# Editing a minibinder against a bacterial YgjP-like metallopeptidase domain-containing protein

Target sequence: MAEQQQKSDFKKRVRYWAEKLEVKVVWLGVRPMRNKWASCSTNGHLNFNTELLELDRDLWDYVIVHELLHFFVPNHGKLWKSLMRAHLGDYEKMEERVLKKGRERGRPDFRHRQGHRLP

Starting binder: MSPLDEVERLVLEEIAYYAFLDRHGAAPPFYDEDGEEIEFSSSAERRAYYRRQLRNLRRLLRLIRRLRRRARR

Predicted starting complex, target first:
Amino acid sequence: MAEQQQKSDFKKRVRYWAEKLEVKVVWLGVRPMRNKWASCSTNGHLNFNTELLELDRDLWDYVIVHELLHFFVPNHGKLWKSLMRAHLGDYEKMEERVLKKGRERGRPDFRHRQGHRLP
Amino acid sequence: MSPLDEVERLVLEEIAYYAFLDRHGAAPPFYDEDGEEIEFSSSAERRAYYRRQLRNLRRLLRLIRRLRRRARR
């Protein structure tokens, strides 16, 4: 089915970035989530919201790299921003598109997680 | 300066910052990904957090240096 192909493609993209960033992903899930696009535990468990599969594929990279960099950096400070720019270039436009998609899906329950706000 | 040059500079600054905090026992506020202040139950727990950040940053520094060498070829 198309959804299983999309999920497979997404997981391949996660593993591509994990290898490039030398991050060990202990467990990788794609599942429904409330109020966030992704989460990462200190144990290396990585989860992504199934709604990401409906996004343009260039936005996949933004969400994936955003989460993987938290294996190195706990916040969205200057270092995190510098890493995002180094790997994705003008990531702020991708960020705007992801946030807009979250708002378009309605209530705050689909809101992109902003726990990594500017310090 | 290339993007990776800027990253390495910032990594070194962050390492120096956490090393200073650990050496001097400083206790500034830290925030999780939700923006909530991280509460440490003890000085030992706080120092473990600093040392974990240093370990992660040193790992990142090695990666950045490898990527920079690759980019020079």
């Amino acid at each position: 089915m198309a959804e299983q192909q999309q999920k497979s493609d997404f997981k391949k993209r996660v593993r591509y970035w994990a290898e490039k960033l030398e991050v060990k992903v202990v467990w990788l899930g794609v599942r429904p989530m409330r109020n966030k696009w992704a989460s990462c535990s200190t144990n290396g468990h990585l989860n992504f919201n199934t709604e990401l599969l409906e996004l343009d594929r260039d936005l996949w990279d933004y969400v994936i790299v955003h989460e993987l960099l938290h294996f190195f950096v706990p916040n969205h400070g200057k270092l995190w921003k510098s890493l995002m720019r180094a790997h994705l270039g003008d990531y702020e436009k991708m960020e705007e598109r992801v946030l807009k998609k979250g708002r378009e899906r309605g209530r705050p329950d689909f809101r992109h997680r902003q726990g990594h706000r500017l310090p | 300066m290339s993007p990776l040059d800027e990253v390495e500079r910032l990594v070194l600054e962050e390492i120096a910052y956490y090393a200073f905090l650990d050496r001097h026992g400083a206790a500034p506020p830290f925030y999780d990904e939700d923006g909530e202040e991280i509460e440490f139950s003890s000085s030992a727990e706080r120092r473990a957090y600093y040392r974990r950040q240093l370990r992660n940053l040193r790992r990142l520094l090695r990666l950045i240096r490898r990527l920079r060498r690759r980019a020079r070829r």

All the structures and binding outcomes here were predicted by computer, and none was measured in an experiment.

## The two helices

The first candidate changed binder helix 2 in three places: Q to M at position 53, L to Y at 63 and R to F at 66. Q53 had grazed the target's P74, L63 had rested on its L21 and E22, and R66 had formed a salt bridge with E22. The trio was predicted to weaken binding greatly, and no reliable pose emerged. Losing the charge pair or adding two rings may have hurt, but the edits could not be separated.

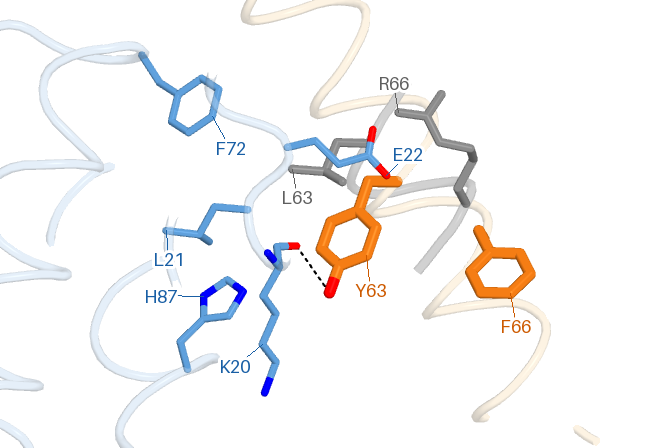
L to Y at 63 and R to F at 66 near target L21, E22 and F72, with old side chains gray, new ones orange and target residues blue. Here and below, any dashes link polar atoms that lie close in one sampled model; the text follows the consensus of the predictions, so the two can differ.

Over on helix 1 came V to F at position 7, where valine had nestled against target S82 and L83. This candidate was far inferior by the score. It had no dependable placement, perhaps because the ring needed more room than the site offered.

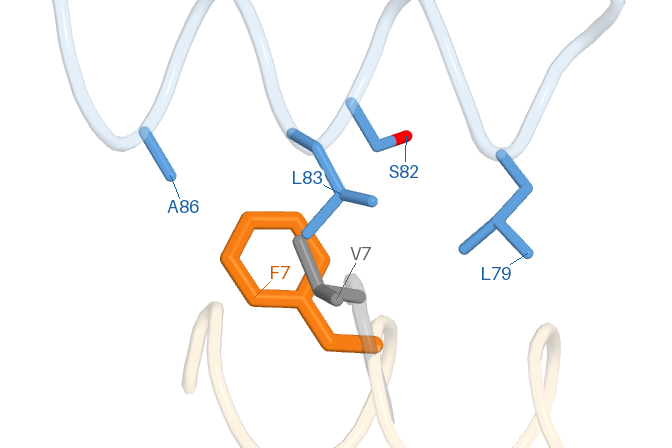
V to F at 7, beside target L79, S82, L83 and A86.

One turn along, the edit was L to V at position 10, which lay against target K78 and L79. The prediction was weaker binding. Valine kept both contacts, and binder L60 reached L79, but binder R9 now sat near the like-charged K78. That repulsion, or the shorter side chain, may have been the cost.

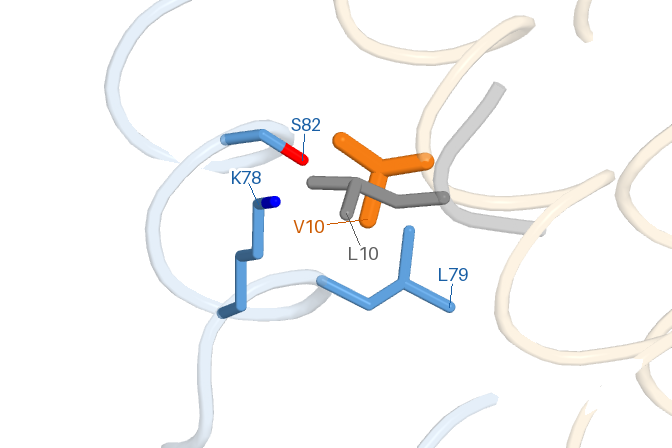
L to V at 10, beside target K78, L79 and S82.

The next candidate combined V to A at position 7, L to Y at 57 and R to Q at 66. V7 had touched target S82 and L83, L57 had brushed F72 and L79, and R66 had paired with E22. Together they were predicted to destabilize the complex severely. A7 kept only L83, Y57 leaned on L79, and Q66 hardly reached E22. Helix 1 gained contacts with target S82, R85 and A86, while binder N56 left F72. The lost salt bridge was one suspect among several.

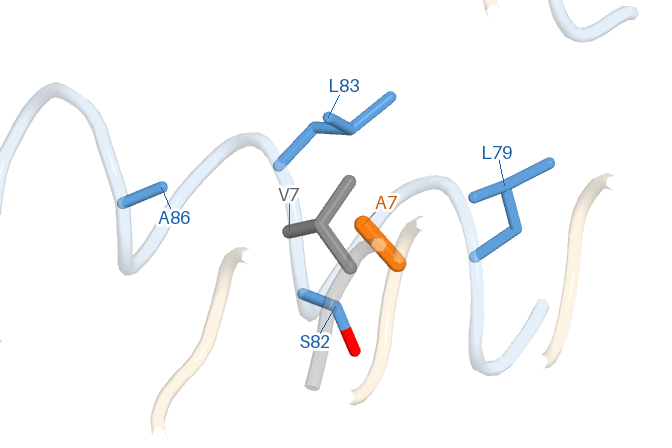
V to A at 7, beside target L79, S82, L83 and A86.

Then came L to M at position 60, where helix 2 met target F72 and L83. Predicted binding weakened sharply. Methionine touched the same residues, so the contacts gave no explanation; possibly its flexible chain fitted less snugly.

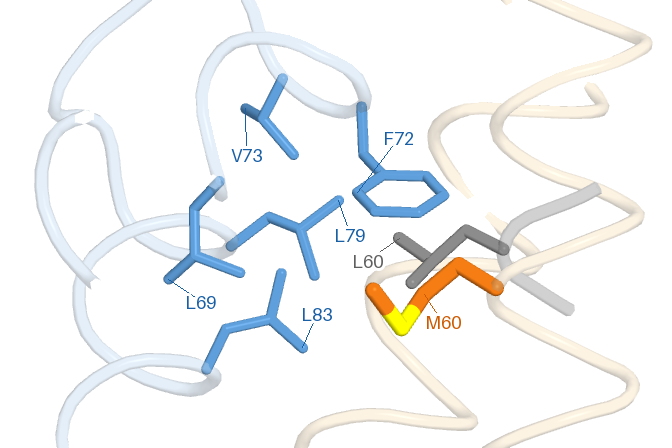
L to M at 60, among target L69, F72, V73, L79 and L83.

Back at target S82 and L83, a candidate tried V to L at position 7. It was predicted to destabilize the complex heavily. No convincing pose was found, suggesting that even one extra carbon was hard to accommodate.

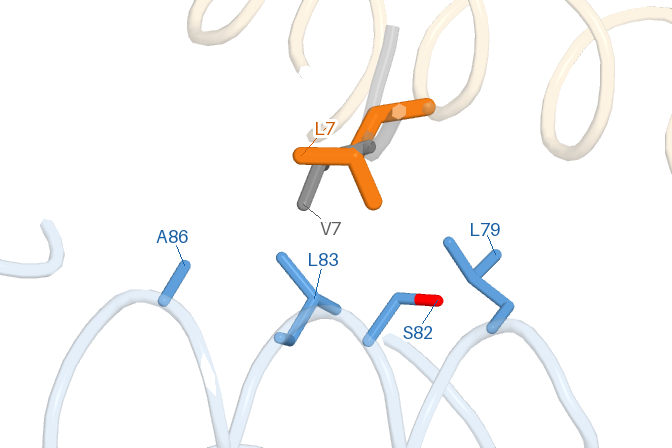
V to L at 7, beside target L79, S82, L83 and A86.

Next was V to T at position 11, which had pressed on target L79. This edit was predicted to strengthen binding, and the candidate replaced the starting design as the template, the best so far. Threonine only skimmed L79, but binder L60 now reached that residue and L63 reached F72. Easing one contact may have let helix 2 settle closer.

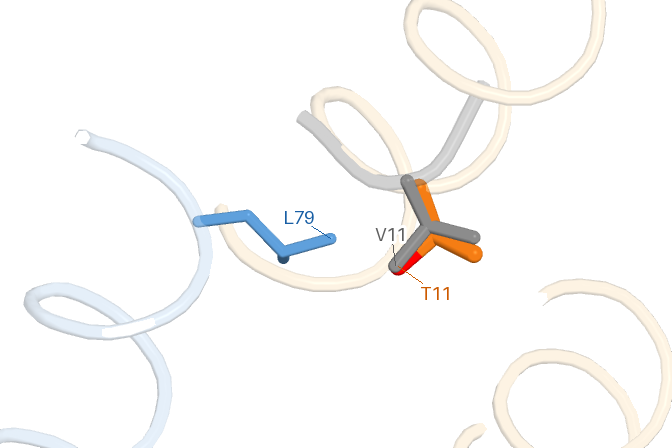
V to T at 11, beside target L79.

On this template came L to D at position 60, whose leucine now touched target F72, L79 and L83. By the score, the candidate was far inferior. It lacked a credible pose, probably because a charge is costly to bury among hydrophobic side chains.

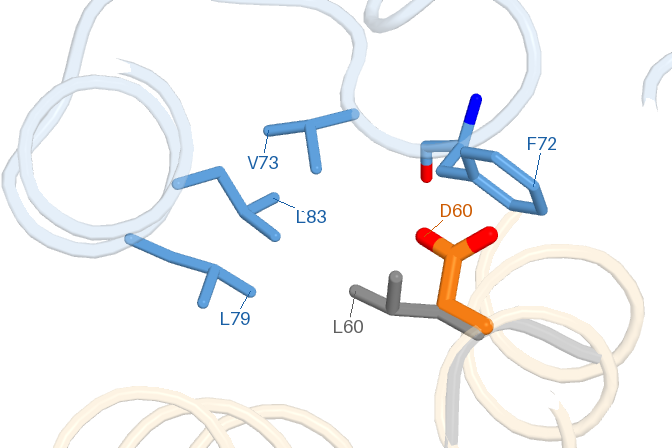
L to D at 60, with the variant laid onto the earlier pose near target F72, V73, L79 and L83.

## The loop and the helical faces

In the binder's loop, the edit was E to D at position 33, which had a salt bridge with target R113. Predicted binding was essentially unchanged, and the template stayed. Aspartate only brushed H70, P74, H76, R111 and R113, while binder E14 gained a contact with L79. The bridge seemed dispensable, or its loss was offset.

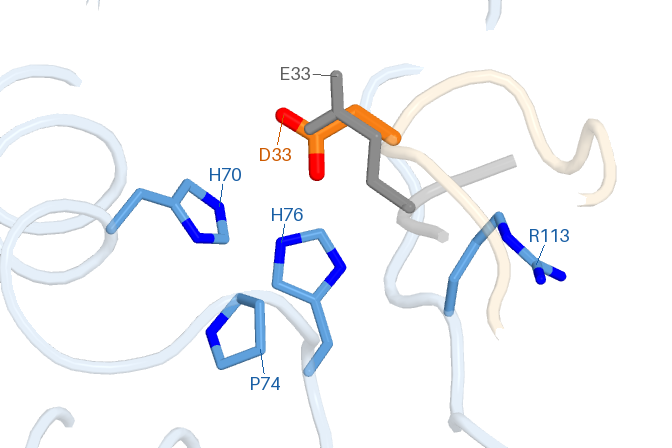
E to D at 33, near target H70, P74, H76 and R113.

Y to F at position 17 altered a helix 1 residue with no lasting target contact. The candidate was about level with the template by the score and was not kept. Phenylalanine made no steady contact either, so the hydroxyl apparently mattered little.

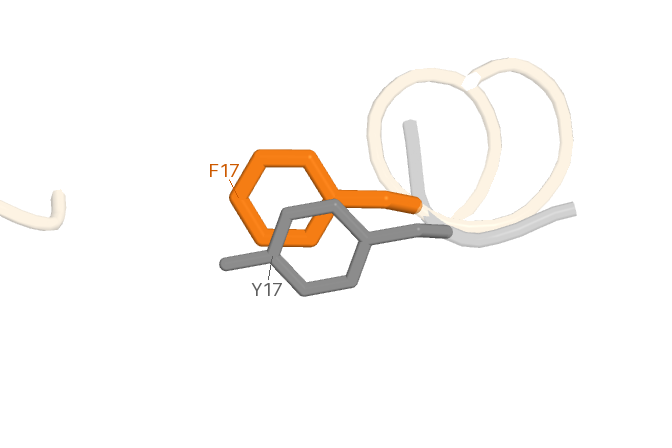
Y to F at 17, with no target residue close enough to draw.

Three edits followed together: T to V at position 11, E to Q at 33 and L to F at 57. T11 had skimmed target L79, E33 had paired with R113, and L57 had grazed F72 and L79. A large destabilization of the complex was predicted. V11 and F57 both pressed on L79, and Q33 met H70 and made a backbone hydrogen bond to H112. Binder L60 lost L79 and L63 lost F72, undoing the gains seen with threonine. The returning valine probably contributed, though it was not alone.

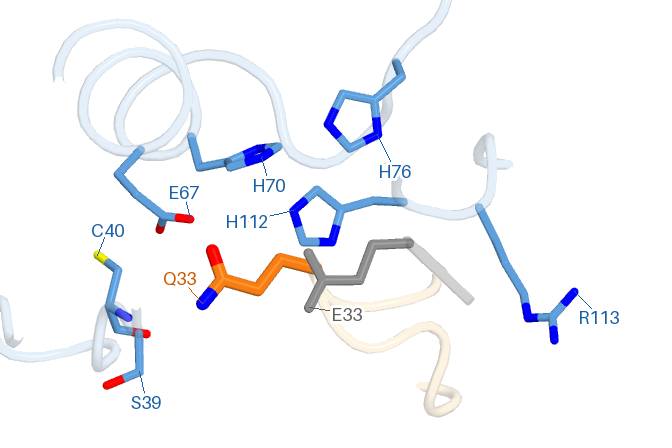
E to Q at 33, near target E67, H70, H76, H112 and R113.

L to E at position 60 again replaced the leucine against target F72, L79 and L83. It was predicted to weaken binding drastically. As with aspartate, no trustworthy pose appeared; a longer acid apparently suited this oily patch no better.

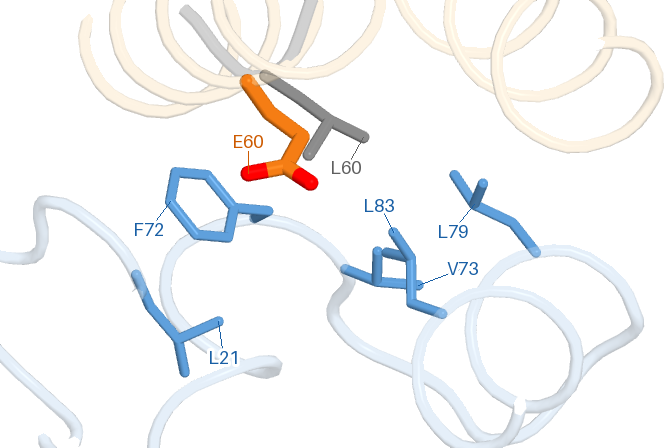
L to E at 60, among target L21, F72, V73, L79 and L83.

Facing the same three residues, the next edit was L to I at position 60. This candidate proved far inferior by the score. Isoleucine held F72 and L83 but missed L79. Taken with methionine, this suggested that the site needed leucine's shape as well as its hydrophobicity.

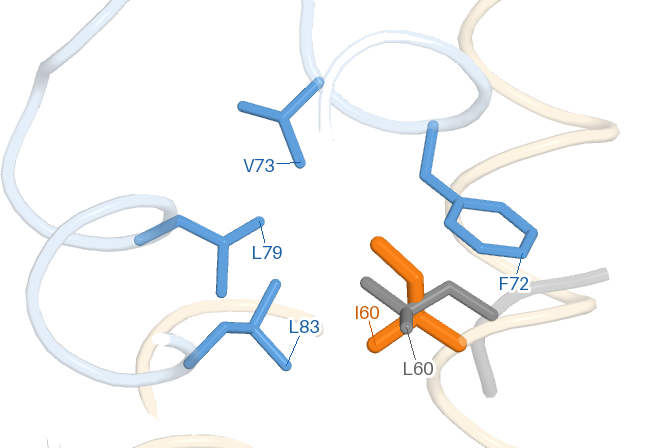
L to I at 60, among target F72, V73, L79 and L83.

V to L at position 7 returned, now on the T11 template, where valine still touched target S82 and L83. Again, much weaker binding was predicted. Leucine kept both contacts, but the pose shifted: binder P3 left A86, while E14 and Y17 met target R117. The larger side chain may have levered helix 1 out of place.

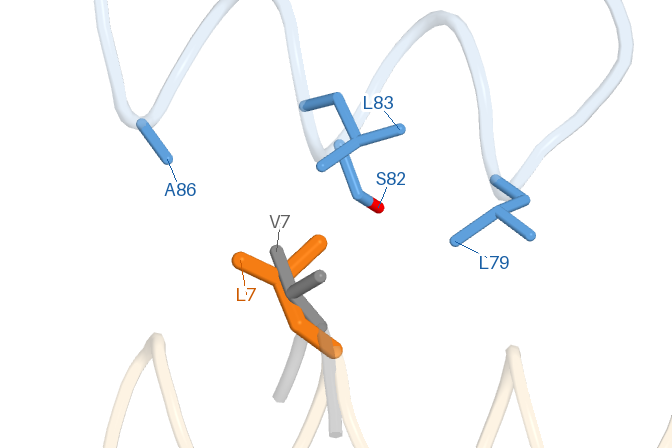
V to L at 7 on the T11 template, beside target L79, S82, L83 and A86.

G to S at position 35 changed a loop residue that had no regular target contact. It was predicted to destabilize the complex. Serine made no steady contact, and binder E14 gained one with L79, which did not explain the decline. The loop may have needed glycine's backbone freedom.

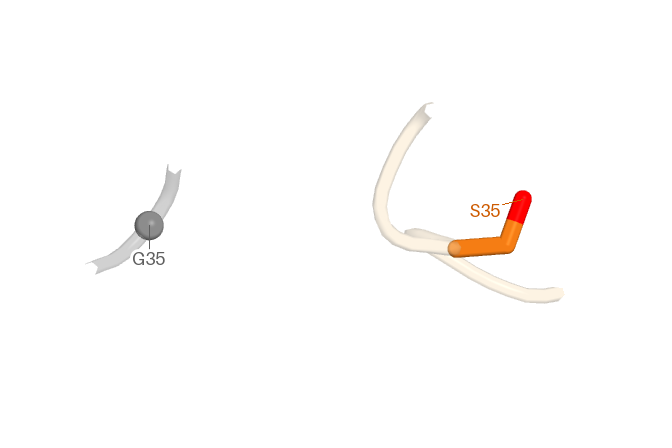
G to S at 35, with the old binder laid onto the new pose and no target residue close enough to draw.

## The edges of the interface

Toward the end of helix 2, the edit was L to Q at position 67, which had only grazed target H87. The candidate was superior by the score and became the template. Glutamine hydrogen-bonded to H87, and binder E14 formed a salt bridge with R117. An amide plausibly suited the polar histidine better than leucine had.

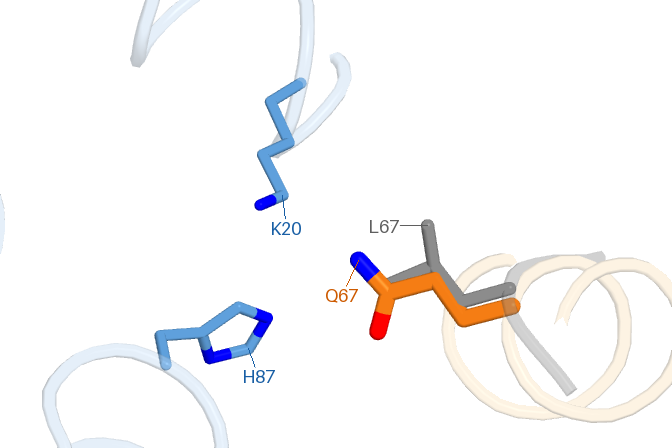
L to Q at 67, beside target K20 and H87.

Another candidate joined L to N at binder position 21, E to K at 33 and R to Q at 73. Only E33 had held a steady contact, lying against target R113. The combination was predicted to strengthen binding, and all three edits were kept. K33 rested on H70, made a backbone-to-backbone hydrogen bond with P74 and another backbone hydrogen bond to H76. N21 and Q73 had no steady contacts, and binder E14 lost its bridge to R117. The loop may have been better seated, but no single edit could be credited.

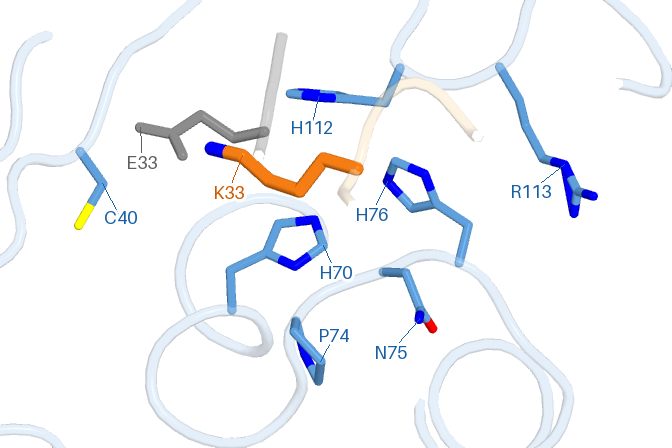
E to K at 33, near target H70, P74, N75, H76 and R113.

## The whole interface

That candidate was the best overall, far superior to the start by the score, with a confidently predicted interface. It carried T11, N21, K33, Q67 and Q73.

Final binder: MSPLDEVERLTLEEIAYYAFNDRHGAAPPFYDKDGEEIEFSSSAERRAYYRRQLRNLRRLLRLIRRQRRRARQ

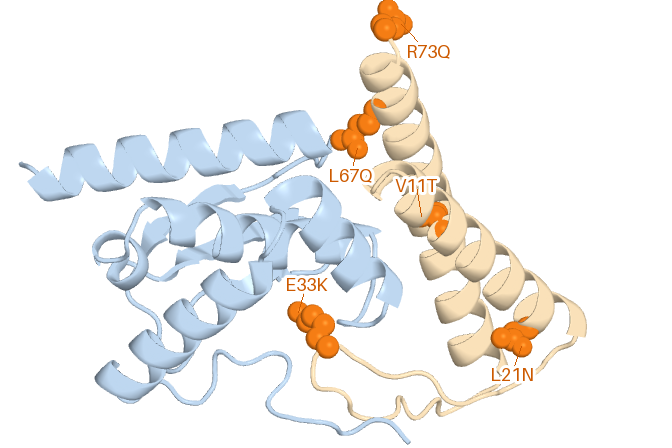
The final complex, with the target pale blue, the binder pale orange and side chains that differ from the start as orange spheres.

What did this target want? The predictions favored closely fitting hydrophobic side chains on its F72, L79 and L83: leucine at binder position 60, valine at 7 and leucine at 10, with L63 spanning target L21, E22 and F72. At 11 they preferred threonine, which touched L79 only lightly.

Around that core, they favored glutamine at 67, although its hydrogen bond to H87 was not among the final design's steady contacts. The best design also kept R66 paired with target E22, and had K33 along H70, P74 and H76, though neither choice was tested alone.

The predictions argued against larger residues at 7, shortening 10 to valine and swapping glycine for serine at 35. At 60 they disfavored acids, and even leucine's close relatives isoleucine and methionine.